# Fitting a minibinder to an N-acetyltransferase

An arginine stands out on one strand of our target, an N-acetyltransferase from Robiginitomaculaceae, offering a charged tip for hydrogen bonds and a long stem for packing. The site also includes hydrophobic residues near the N-terminus and a loop of lysine and serines.

Target sequence: MTFILETERLVLRHIDPITDFEPWAACFGDPDVMAGLGGGAGLNRAQAWRNMASCIGHQSIRGYGFYSVIEKSSGQWVGRVGHWNPEGWPEPEVGWTIYKPYWRKGFATEAARACLDYAFNELGWPRAVHTIAKDNVASIKTAERLGSALLYEIPNIPAISDDPHYVYGQSNPKLT

Starting binder, 77 residues: MTQFDIFIRQFERWVEENRDYYDESDLEEHESLLKEAREMAKSIGDDDAEASRKFFREMFRAMREFERRARDRKRRR

The two are predicted to dock like this:
Amino acid sequence: MTFILETERLVLRHIDPITDFEPWAACFGDPDVMAGLGGGAGLNRAQAWRNMASCIGHQSIRGYGFYSVIEKSSGQWVGRVGHWNPEGWPEPEVGWTIYKPYWRKGFATEAARACLDYAFNELGWPRAVHTIAKDNVASIKTAERLGSALLYEIPNIPAISDDPHYVYGQSNPKLT
Amino acid sequence: MTQFDIFIRQFERWVEENRDYYDESDLEEHESLLKEAREMAKSIGDDDAEASRKFFREMFRAMREFERRARDRKRRR
């Protein structure tokens, strides 16, 4: 069990529900961010609160979850990245959402690589996946940079999206 | 509450939750590290990127070492 991960530029730490809520709400309130998640409009504050609370709850239920991603140089919250497997999910996922001002800096790839390494080396996952809305070109490219490939498609994500998704992923190199 | 304060609090919580794997020497070292971290956090200016990176690097190193000690001692039990 670990309580944080570190990369060259980033720290991935547990969500702090008091301090992190404002940047979380700003991030998920952005319709451009939500479009990449298969949604339409940005979340209002009540929806963002429930979204953050579910990520905290997931950590309590599974013993892993999404982390708040902090840029070391500025101390700023730049997104959430981590491990995700709620009830009904296709397979255990390494997923990411980066706050729009921090896009195109390679942060999703950098953070997700650390989460993949942890999933394979510490959680013992035989495979890790990424569920990606079909028109989310940026996330497809991130998955490919991580060395993941298209595995299959799903028609929807129950309780989350009515839209079809790609399932990208890769096998644990220590088990294959 | 700053990002530095959040990390200090998370280190405190982790050590308390894993207290059974630490002896008195570890706990004395932990308190010393917290004191140093709090002093460092107070001295970091809003735009001091290098001081901010140093804080996270040193804090992460300390947290990793305490995690390693707990993991090693858990394996021996």
């Amino acid at each position: 069990m670990t309580f944080i991960l570190e990369t060259e530029r980033l720290v991935l730490r547990h969500i702090d529900p008091i301090t992190d809520f404002e940047p979380w709400a700003a991030c998920f309130g952005d319709p451009d961010v939500m479009a990449g998640l298969g949604g339409g409009a940005g979340l209002n504050r009540a929806q963002a609160w429930r979204n953050m609370a579910s990520c905290i709850g997931h950590q309590s239920i599974r013993g892993y979850g999404f982390y708040s991603v902090i840029e070391k140089s500025s101390g700023q919250w730049v997104g959430r990245v981590g491990h995700w497997n709620p009830e009904g999910w296709p397979e255990p996922e390494v997923g990411w959402t980066i706050y729009k001002p921090y896009w195109r800096k390679g942060f999703a790839t950098e953070a997700a690589r650390a989460c993949l390494d942890y999933a394979f080396n510490e959680l013992g996952w035989p495979r890790a996946v990424h569920t990606i809305a079909k028109d989310n070109v940026a996330s497809i490219k991130t998955a490919e940079r991580l060395g993941s490939a298209l595995l299959y498609e799903i028609p929807n994500i129950p309780a989350i999206s009515d839209d079809p998704h790609y399932v990208y992923g890769q096998s644990n190199p220590k088990l294959t | 509450m700053t990002q530095f304060d959040i990390f200090i609090r998370q280190f405190e919580r982790w050590v308390e939750e894993n207290r059974d794997y630490y002896d008195e020497s570890d706990l004395e070292e932990h308190e010393s590290l917290l004191k140093e971290a709090r002093e460092m956090a107070k001295s970091i200016g809003d735009d001091d990127a290098e001081a901010s990176r140093k804080f996270f690097r040193e804090m992460f190193r300390a947290m990793r070492e305490f995690e390693r000690r707990a993991r090693d001692r858990k394996r021996r039990r």

That arginine, target R13, meets Q3, I6, F7 and Q10 on the binder's helix 1. Helix 3 runs from the target's K72 and S73 to its N-terminal stretch. Every structure and outcome here reflects a computed picture of the interface, with nothing measured in a laboratory. Each variant is built from, and compared with, the best design so far, called the parent.

## Q10V and E67R

Problem: What happens when Q10V puts valine on helix 1 and E67R reverses a charge on helix 3?

Solution: The pair is predicted to be harmful, so the parent stays. Valine touches target I4 but cannot reproduce glutamine's hydrogen bond to the target H14 backbone. Arginine gives up glutamate's hydrogen bonds to target T2 and finds no lasting partner. Either loss could be responsible.

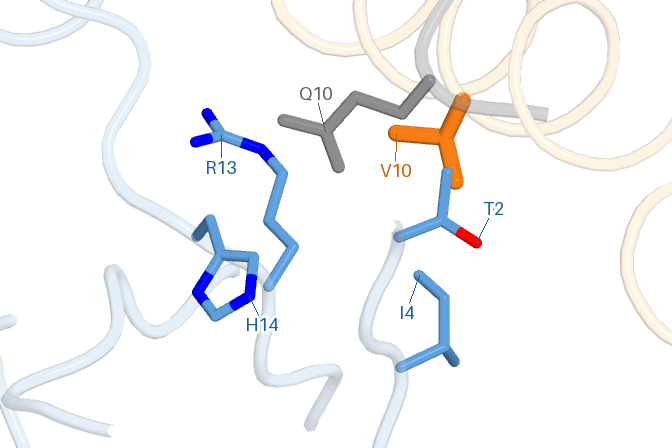
Q10V near target T2, I4, R13 and H14, with the old side chain gray, the new one orange and target residues blue. Throughout, dashed lines are the polar contacts of just the one model drawn; a bond that most other predictions lack is treated as absent in the text.

## F60V

Problem: How does the binder fare when F60V trades a ring on helix 3 for a small, branched side chain?

Solution: This variant is expected to be a much stronger binder and becomes the parent. Phenylalanine lies against target I4, L5 and E6; valine keeps I4 and E6 and exchanges L5 for V11. Binder F7 also reaches target I70, and binder E67 reaches target F3. The smaller side chain probably lets both helices settle more snugly.

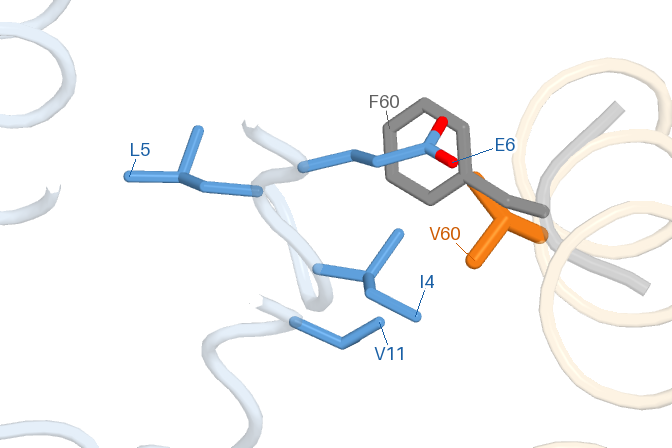
F60V beside target I4, L5, E6 and V11.

## F7L and M63A

Problem: What follows from trimming a hydrophobic side chain on each of these helices, with F7L and M63A?

Solution: The pair is computed to be favorable and is carried forward. Leucine retains target I4 and R13 while releasing V11 and I70, and alanine retains target F3 while releasing I4. Binder Q10 and F11 now also meet target F3. Less bulk may improve the fit around that ring, though neither substitution can be credited alone.

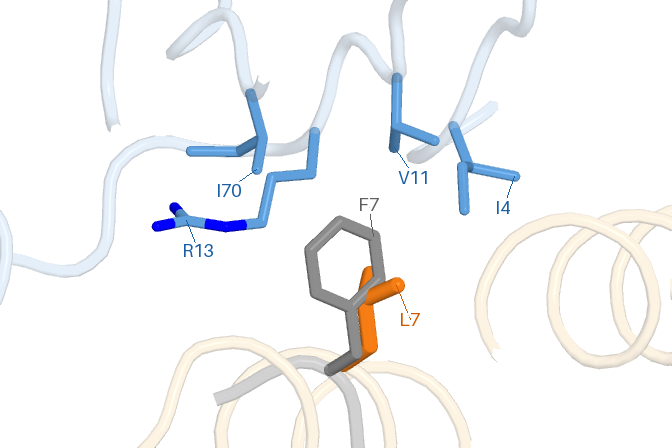
F7L with target I4, V11, R13 and I70.

## Q3T and Q10M

Problem: Suppose Q3T and Q10M replace the glutamines of helix 1. What would you expect?

Solution: The variant is expected to be a weaker binder and is set aside. Threonine bonds to the target G75 backbone but loses the hydrogen bond to target R13. Methionine rests against target R13, H14 and D16 without bonding to the H14 backbone. The new contacts apparently cannot replace what the amides supply.

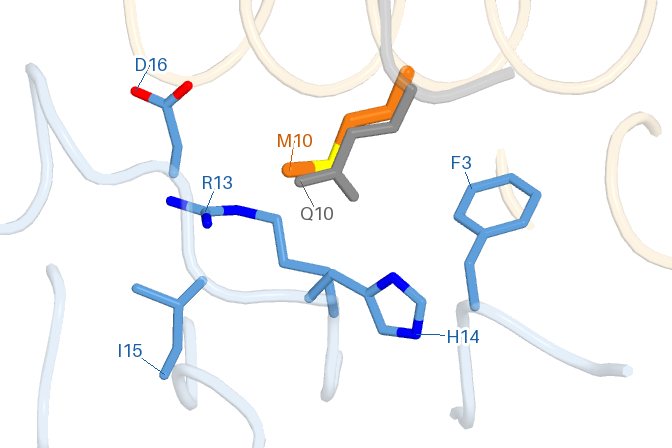
Q10M among target F3, R13, H14, I15 and D16.

## Q10K and A49I

Problem: What comes of adding a charge to helix 1 with Q10K and bulk to helix 3 with A49I?

Solution: The combination is predicted to be very harmful. In the parent, Q10 bonds to the target H14 backbone and A49 touches target S73. The variant cannot be placed reliably, so its contacts are unknown. Repulsion between lysine and target R13, or crowding by isoleucine, is only a guess.

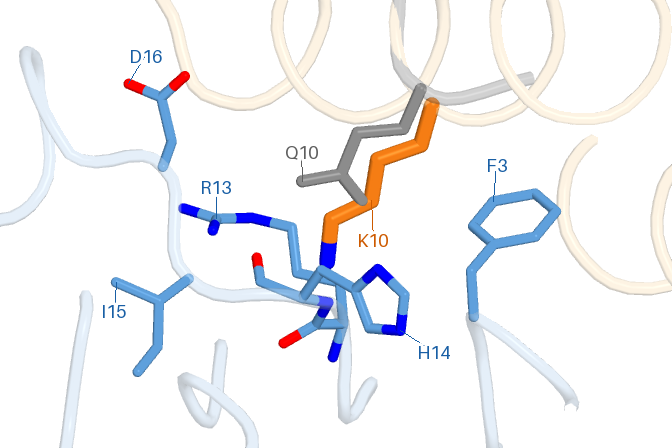
Q10K, overlaid on the parent's pose, near target F3, R13, H14 and D16.

## Q3N and R57D

Problem: Q3N shortens an amide on helix 1, and R57D reverses a charge on helix 3. Which way does the prediction move?

Solution: Together they are predicted to be helpful, giving a new parent. Asparagine preserves the hydrogen bond to target R13 and the contact with I70, and adds a bond to the target G75 backbone. Where arginine only grazes target E6, aspartate forms a salt bridge with target K72. These gains plausibly outweigh placing an acid near E6, but their separate shares are unknown.

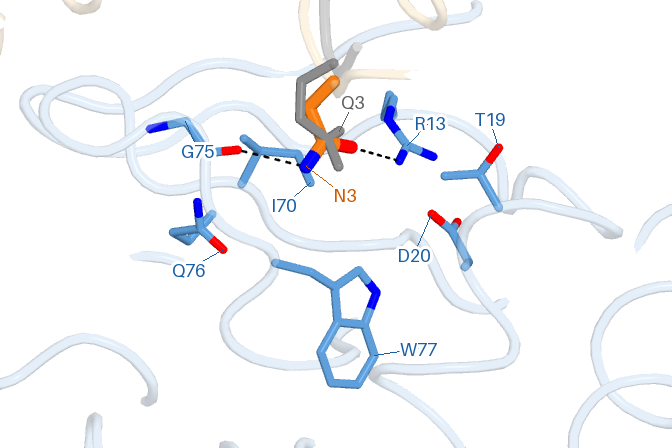
Q3N with target residues including R13, I70 and G75.

## F11L and D48Y

Problem: How do F11L on helix 1 and D48Y in a binder loop affect the design?

Solution: They are computed to be strongly unfavorable and are dropped. The parent's F11 leans on target F3, while its D48 scarcely reaches target S73. No dependable pose emerges for the variant, so contacts cannot tell us which substitution does the damage.

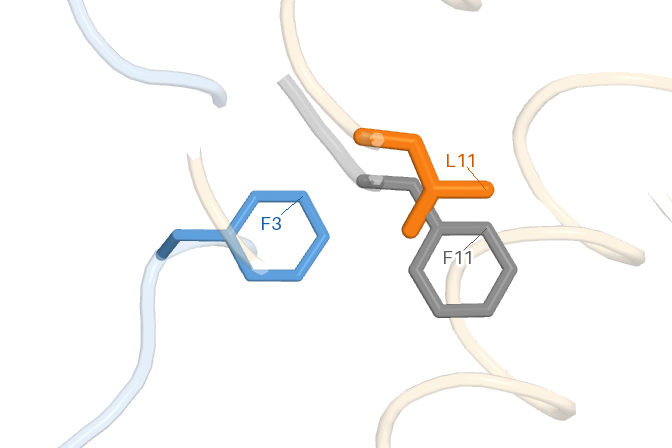
F11L, superimposed on the parent's pose, beside target F3.

## A49K and S52T

Problem: What if A49K and S52T enlarge two small residues early in helix 3?

Solution: The pair is predicted to be harmless but brings no gain, and the parent stays. Lysine touches target S73 as alanine does. Threonine exchanges serine's hydrogen bonds to the backbone of target K72 and G75 for packing against S73 and S74. Binder R9 also loses its salt bridge to target D16. The new packing may offset these losses.

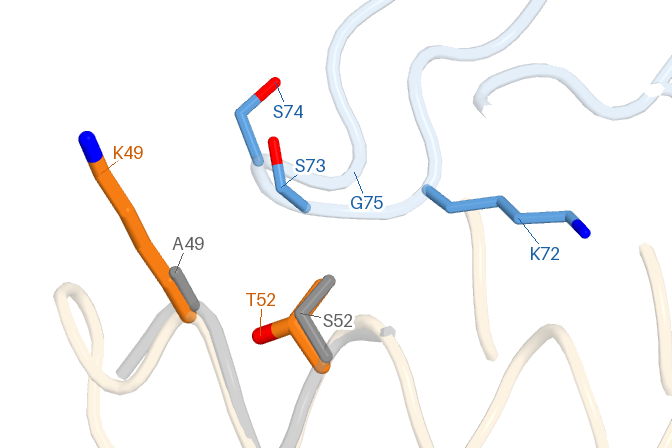
S52T and A49K along target K72, S73, S74 and G75.

## N3H and L7F

Problem: N3H and L7F put rings on helix 1, one restoring a starting residue. How does this variant compare?

Solution: It is expected to be a weaker binder than the parent. Histidine still bonds to target R13 but loses the bond to the G75 backbone. Phenylalanine gains target F3 and V11, yet both it and binder Q10 lose contact with target R13. Poorer packing around that arginine may contribute.

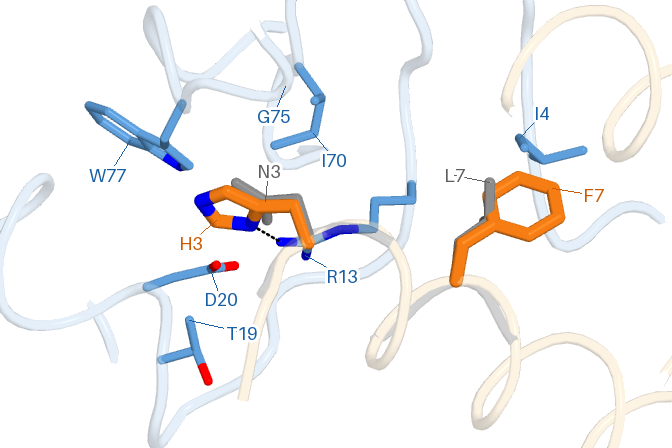
N3H and L7F near target I4, R13, I70 and G75.

## Q10S

Problem: What does Q10S do by keeping this helix 1 position polar while shortening it?

Solution: The substitution is computed to be unfavorable, so glutamine remains. Serine still touches target F3 but loses target R13 and the hydrogen bond to the H14 backbone. With nothing else substituted, we can infer that this position needs reach as well as polarity.

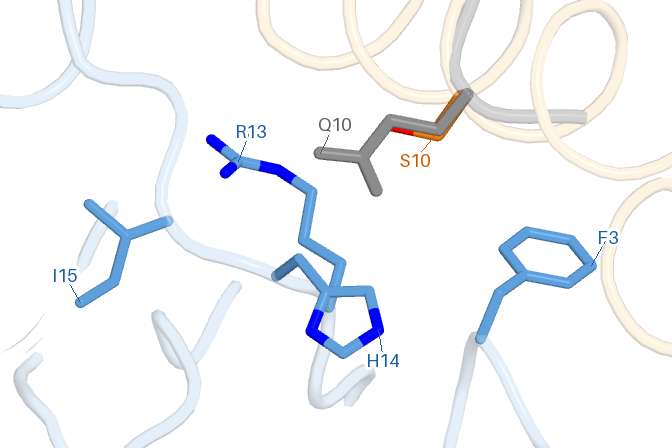
Q10S beside target F3, R13, H14 and I15.

## L7K and Q10M

Problem: On helix 1, L7K makes a hydrophobic position charged and Q10M makes a polar one hydrophobic. What results?

Solution: This variant is expected to be a far weaker binder, and its placement is too uncertain to interpret. The parent's L7 sits against target I4 and R13, probably poor company for a positive charge. Methionine also lacks the amide that bonds to target H14. Either could contribute.

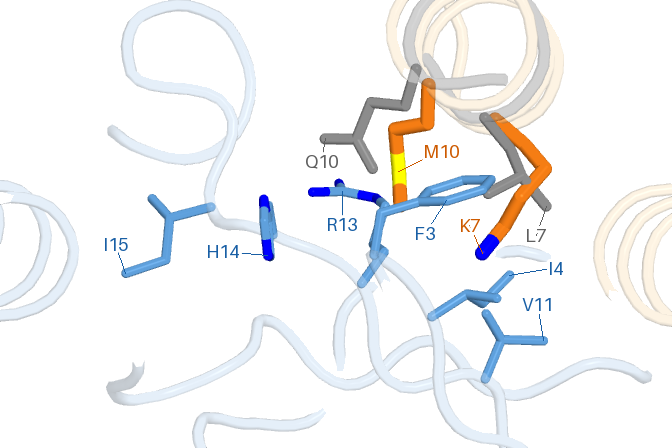
Q10M and L7K, laid onto the parent's pose, with target F3, I4, V11, R13 and H14.

## N3M and R9N

Problem: What is the effect of placing methionine early in helix 1 with N3M while R9N removes a charge?

Solution: The pair is predicted to be harmful and is not kept. Methionine touches target T19 and G75 but forfeits asparagine's hydrogen bonds, and binder N9 loses arginine's salt bridge to target D16. That bridge also disappears with A49K and S52T at no net cost, so suspicion leans toward position 3.

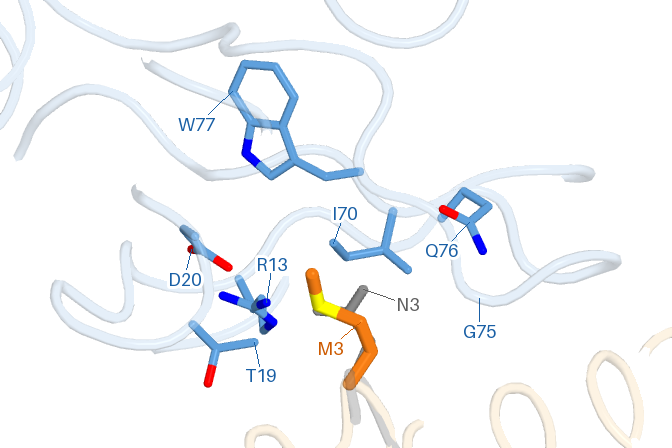
N3M among target R13, T19, I70 and G75.

## E67Q

Problem: What changes when E67Q turns an acid on helix 3 into its amide?

Solution: The substitution is computed to be neutral, leaving the parent in place. Like glutamate, glutamine hydrogen bonds to target T2 and the F3 backbone. Those bonds seem to matter more here than the charge.

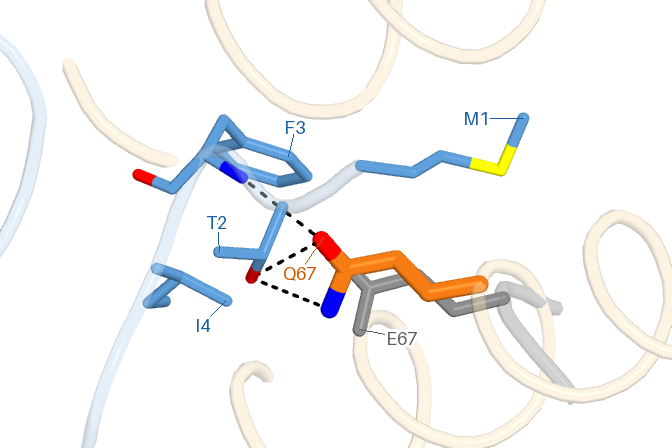
E67Q next to target M1, T2, F3 and I4.

## R53K

Problem: How does swapping one positive residue for another on helix 3, through R53K, play out?

Solution: It is predicted to be harmless, with no advantage over the parent. Lysine keeps the packing and the backbone-to-backbone hydrogen bond with target K72, a bond that needs no particular side chain. Its charge lies near that of K72, and binder R9 loses its bridge to target D16, without evident net cost.

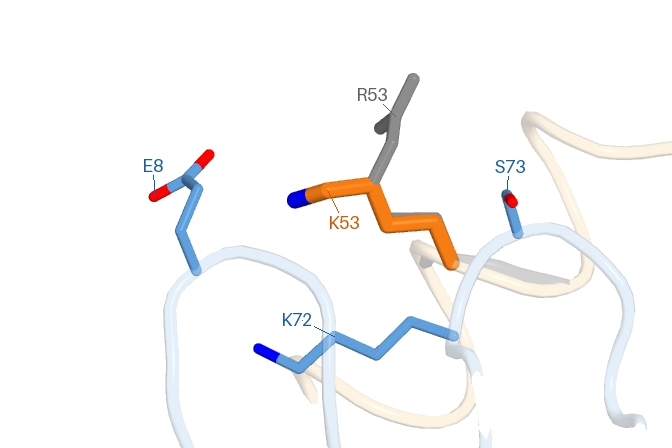
R53K near target E8, K72 and S73.

## F11I and R53H

Problem: F11I removes a ring from helix 1, and R53H adds one to helix 3. Where does that leave us?

Solution: The variant is expected to bind about as well as the parent, which stays. Isoleucine still meets target F3. Histidine preserves the contacts with target K72 and adds a bond to the target E8 backbone. Elsewhere, binder R64 bonds to the target I4 backbone, while binder L7 and A63 release target R13 and F3, respectively. Gains and losses may cancel.

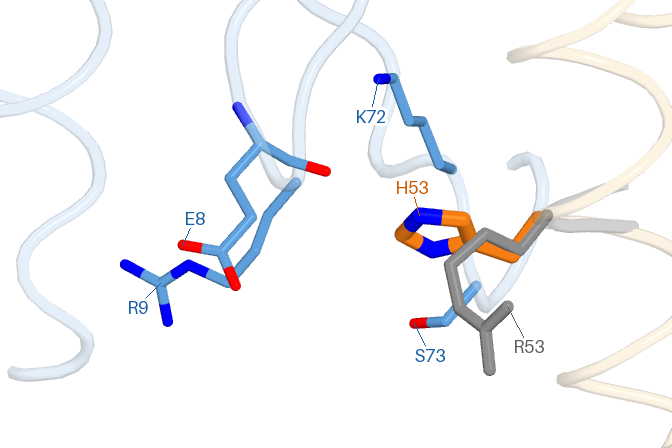
R53H with target E8, R9, K72 and S73.

## N3Y

Problem: What would you predict for N3Y, a large aromatic residue near the start of helix 1?

Solution: It is computed to be strongly unfavorable. Tyrosine spreads across target T19, I70, G75, Q76 and W77, but asparagine's hydrogen bonds to target R13 and G75 vanish. Broader packing appears to be a poor replacement for well-placed polar bonds here.

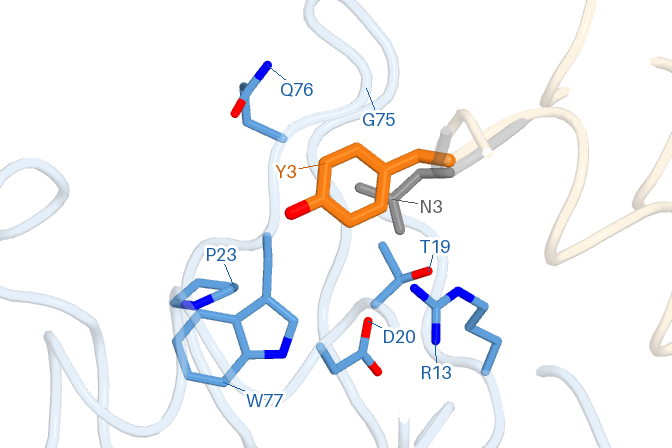
N3Y near target R13, T19, G75, Q76 and W77.

## Q10F and A63R

Problem: What happens when Q10F brings a ring to helix 1 and A63R a long, charged side chain to helix 3?

Solution: The pair is predicted to be very harmful. The binder shifts, so positions 10 and 63 leave target F3 for target K72 and S73, respectively. The bond to target H14 disappears, and binder L7 loses target I4 and R13. The larger side chains probably cannot fit the original arrangement.

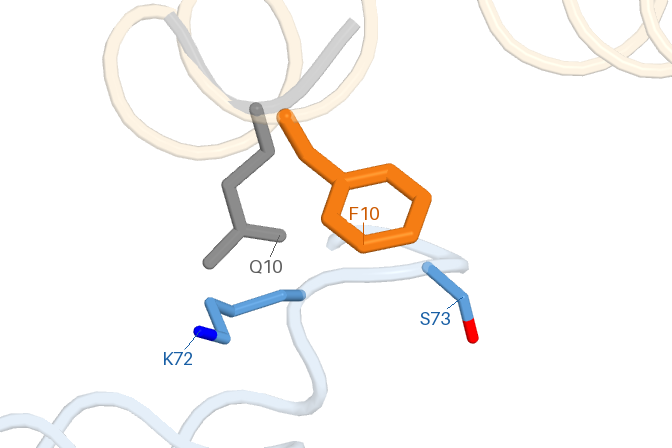
Q10F beside target K72 and S73, with the parent laid onto the new pose.

## W14F

Problem: How does the design respond when W14F gives helix 1 a smaller aromatic side chain?

Solution: The substitution is computed to be neutral and is not adopted. Phenylalanine rests on target F3 as tryptophan does, and binder R64 gains a bond to the target I4 backbone. The smaller ring seems sufficient.

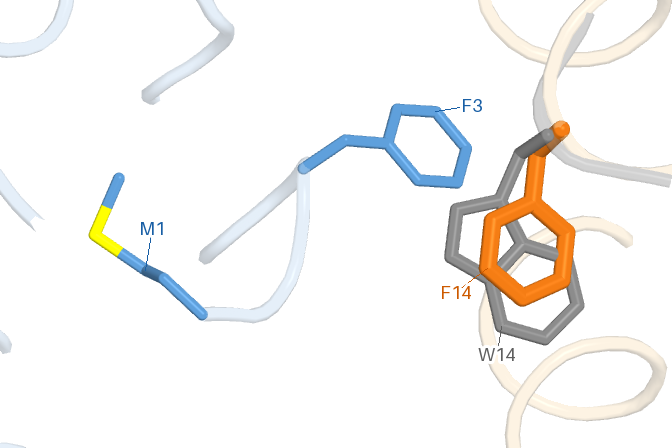
W14F with target M1 and F3.

## What this target wants

The best design carries Q3N, F7L, R57D, F60V and M63A. Its interface is modelled with confidence, and it is expected to be a much stronger binder than the starting design.

Final sequence: MTNFDILIRQFERWVEENRDYYDESDLEEHESLLKEAREMAKSIGDDDAEASRKFFDEMVRAAREFERRARDRKRRR

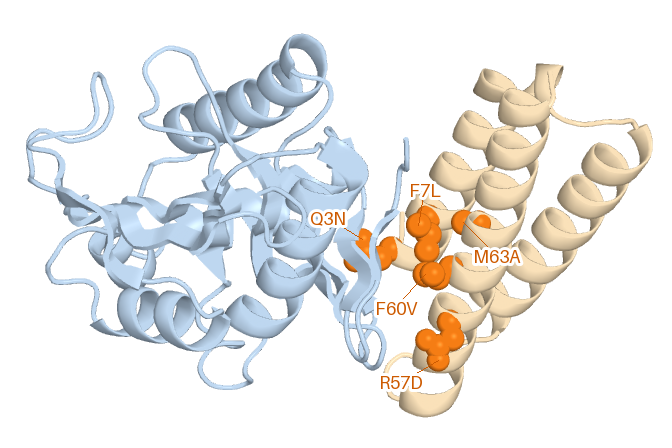
The final complex, with the target pale blue, the binder pale orange and side chains that differ from the start as orange spheres.

On helix 1, the predictions favor amides around target R13: asparagine at position 3, which also bonds to the target G75 backbone, and glutamine at 10, which reaches the target H14 backbone. Against target F3, I4 and V11, they favor modest hydrophobic residues, most clearly valine at binder position 60, with leucine at 7 and alanine at 63 supported as a pair. Aspartate at 57, facing target K72, is favored in company with binder N3.

The predictions tolerate some hydrophobic alternatives at binder positions 11 and 14, an acid or amide at 67, and variation at 49, 52 and 53. They argue against giving up the amides at 3 and 10 and, on the evidence of paired substitutions only, against bulk or positive charge at 7, 10 and 63.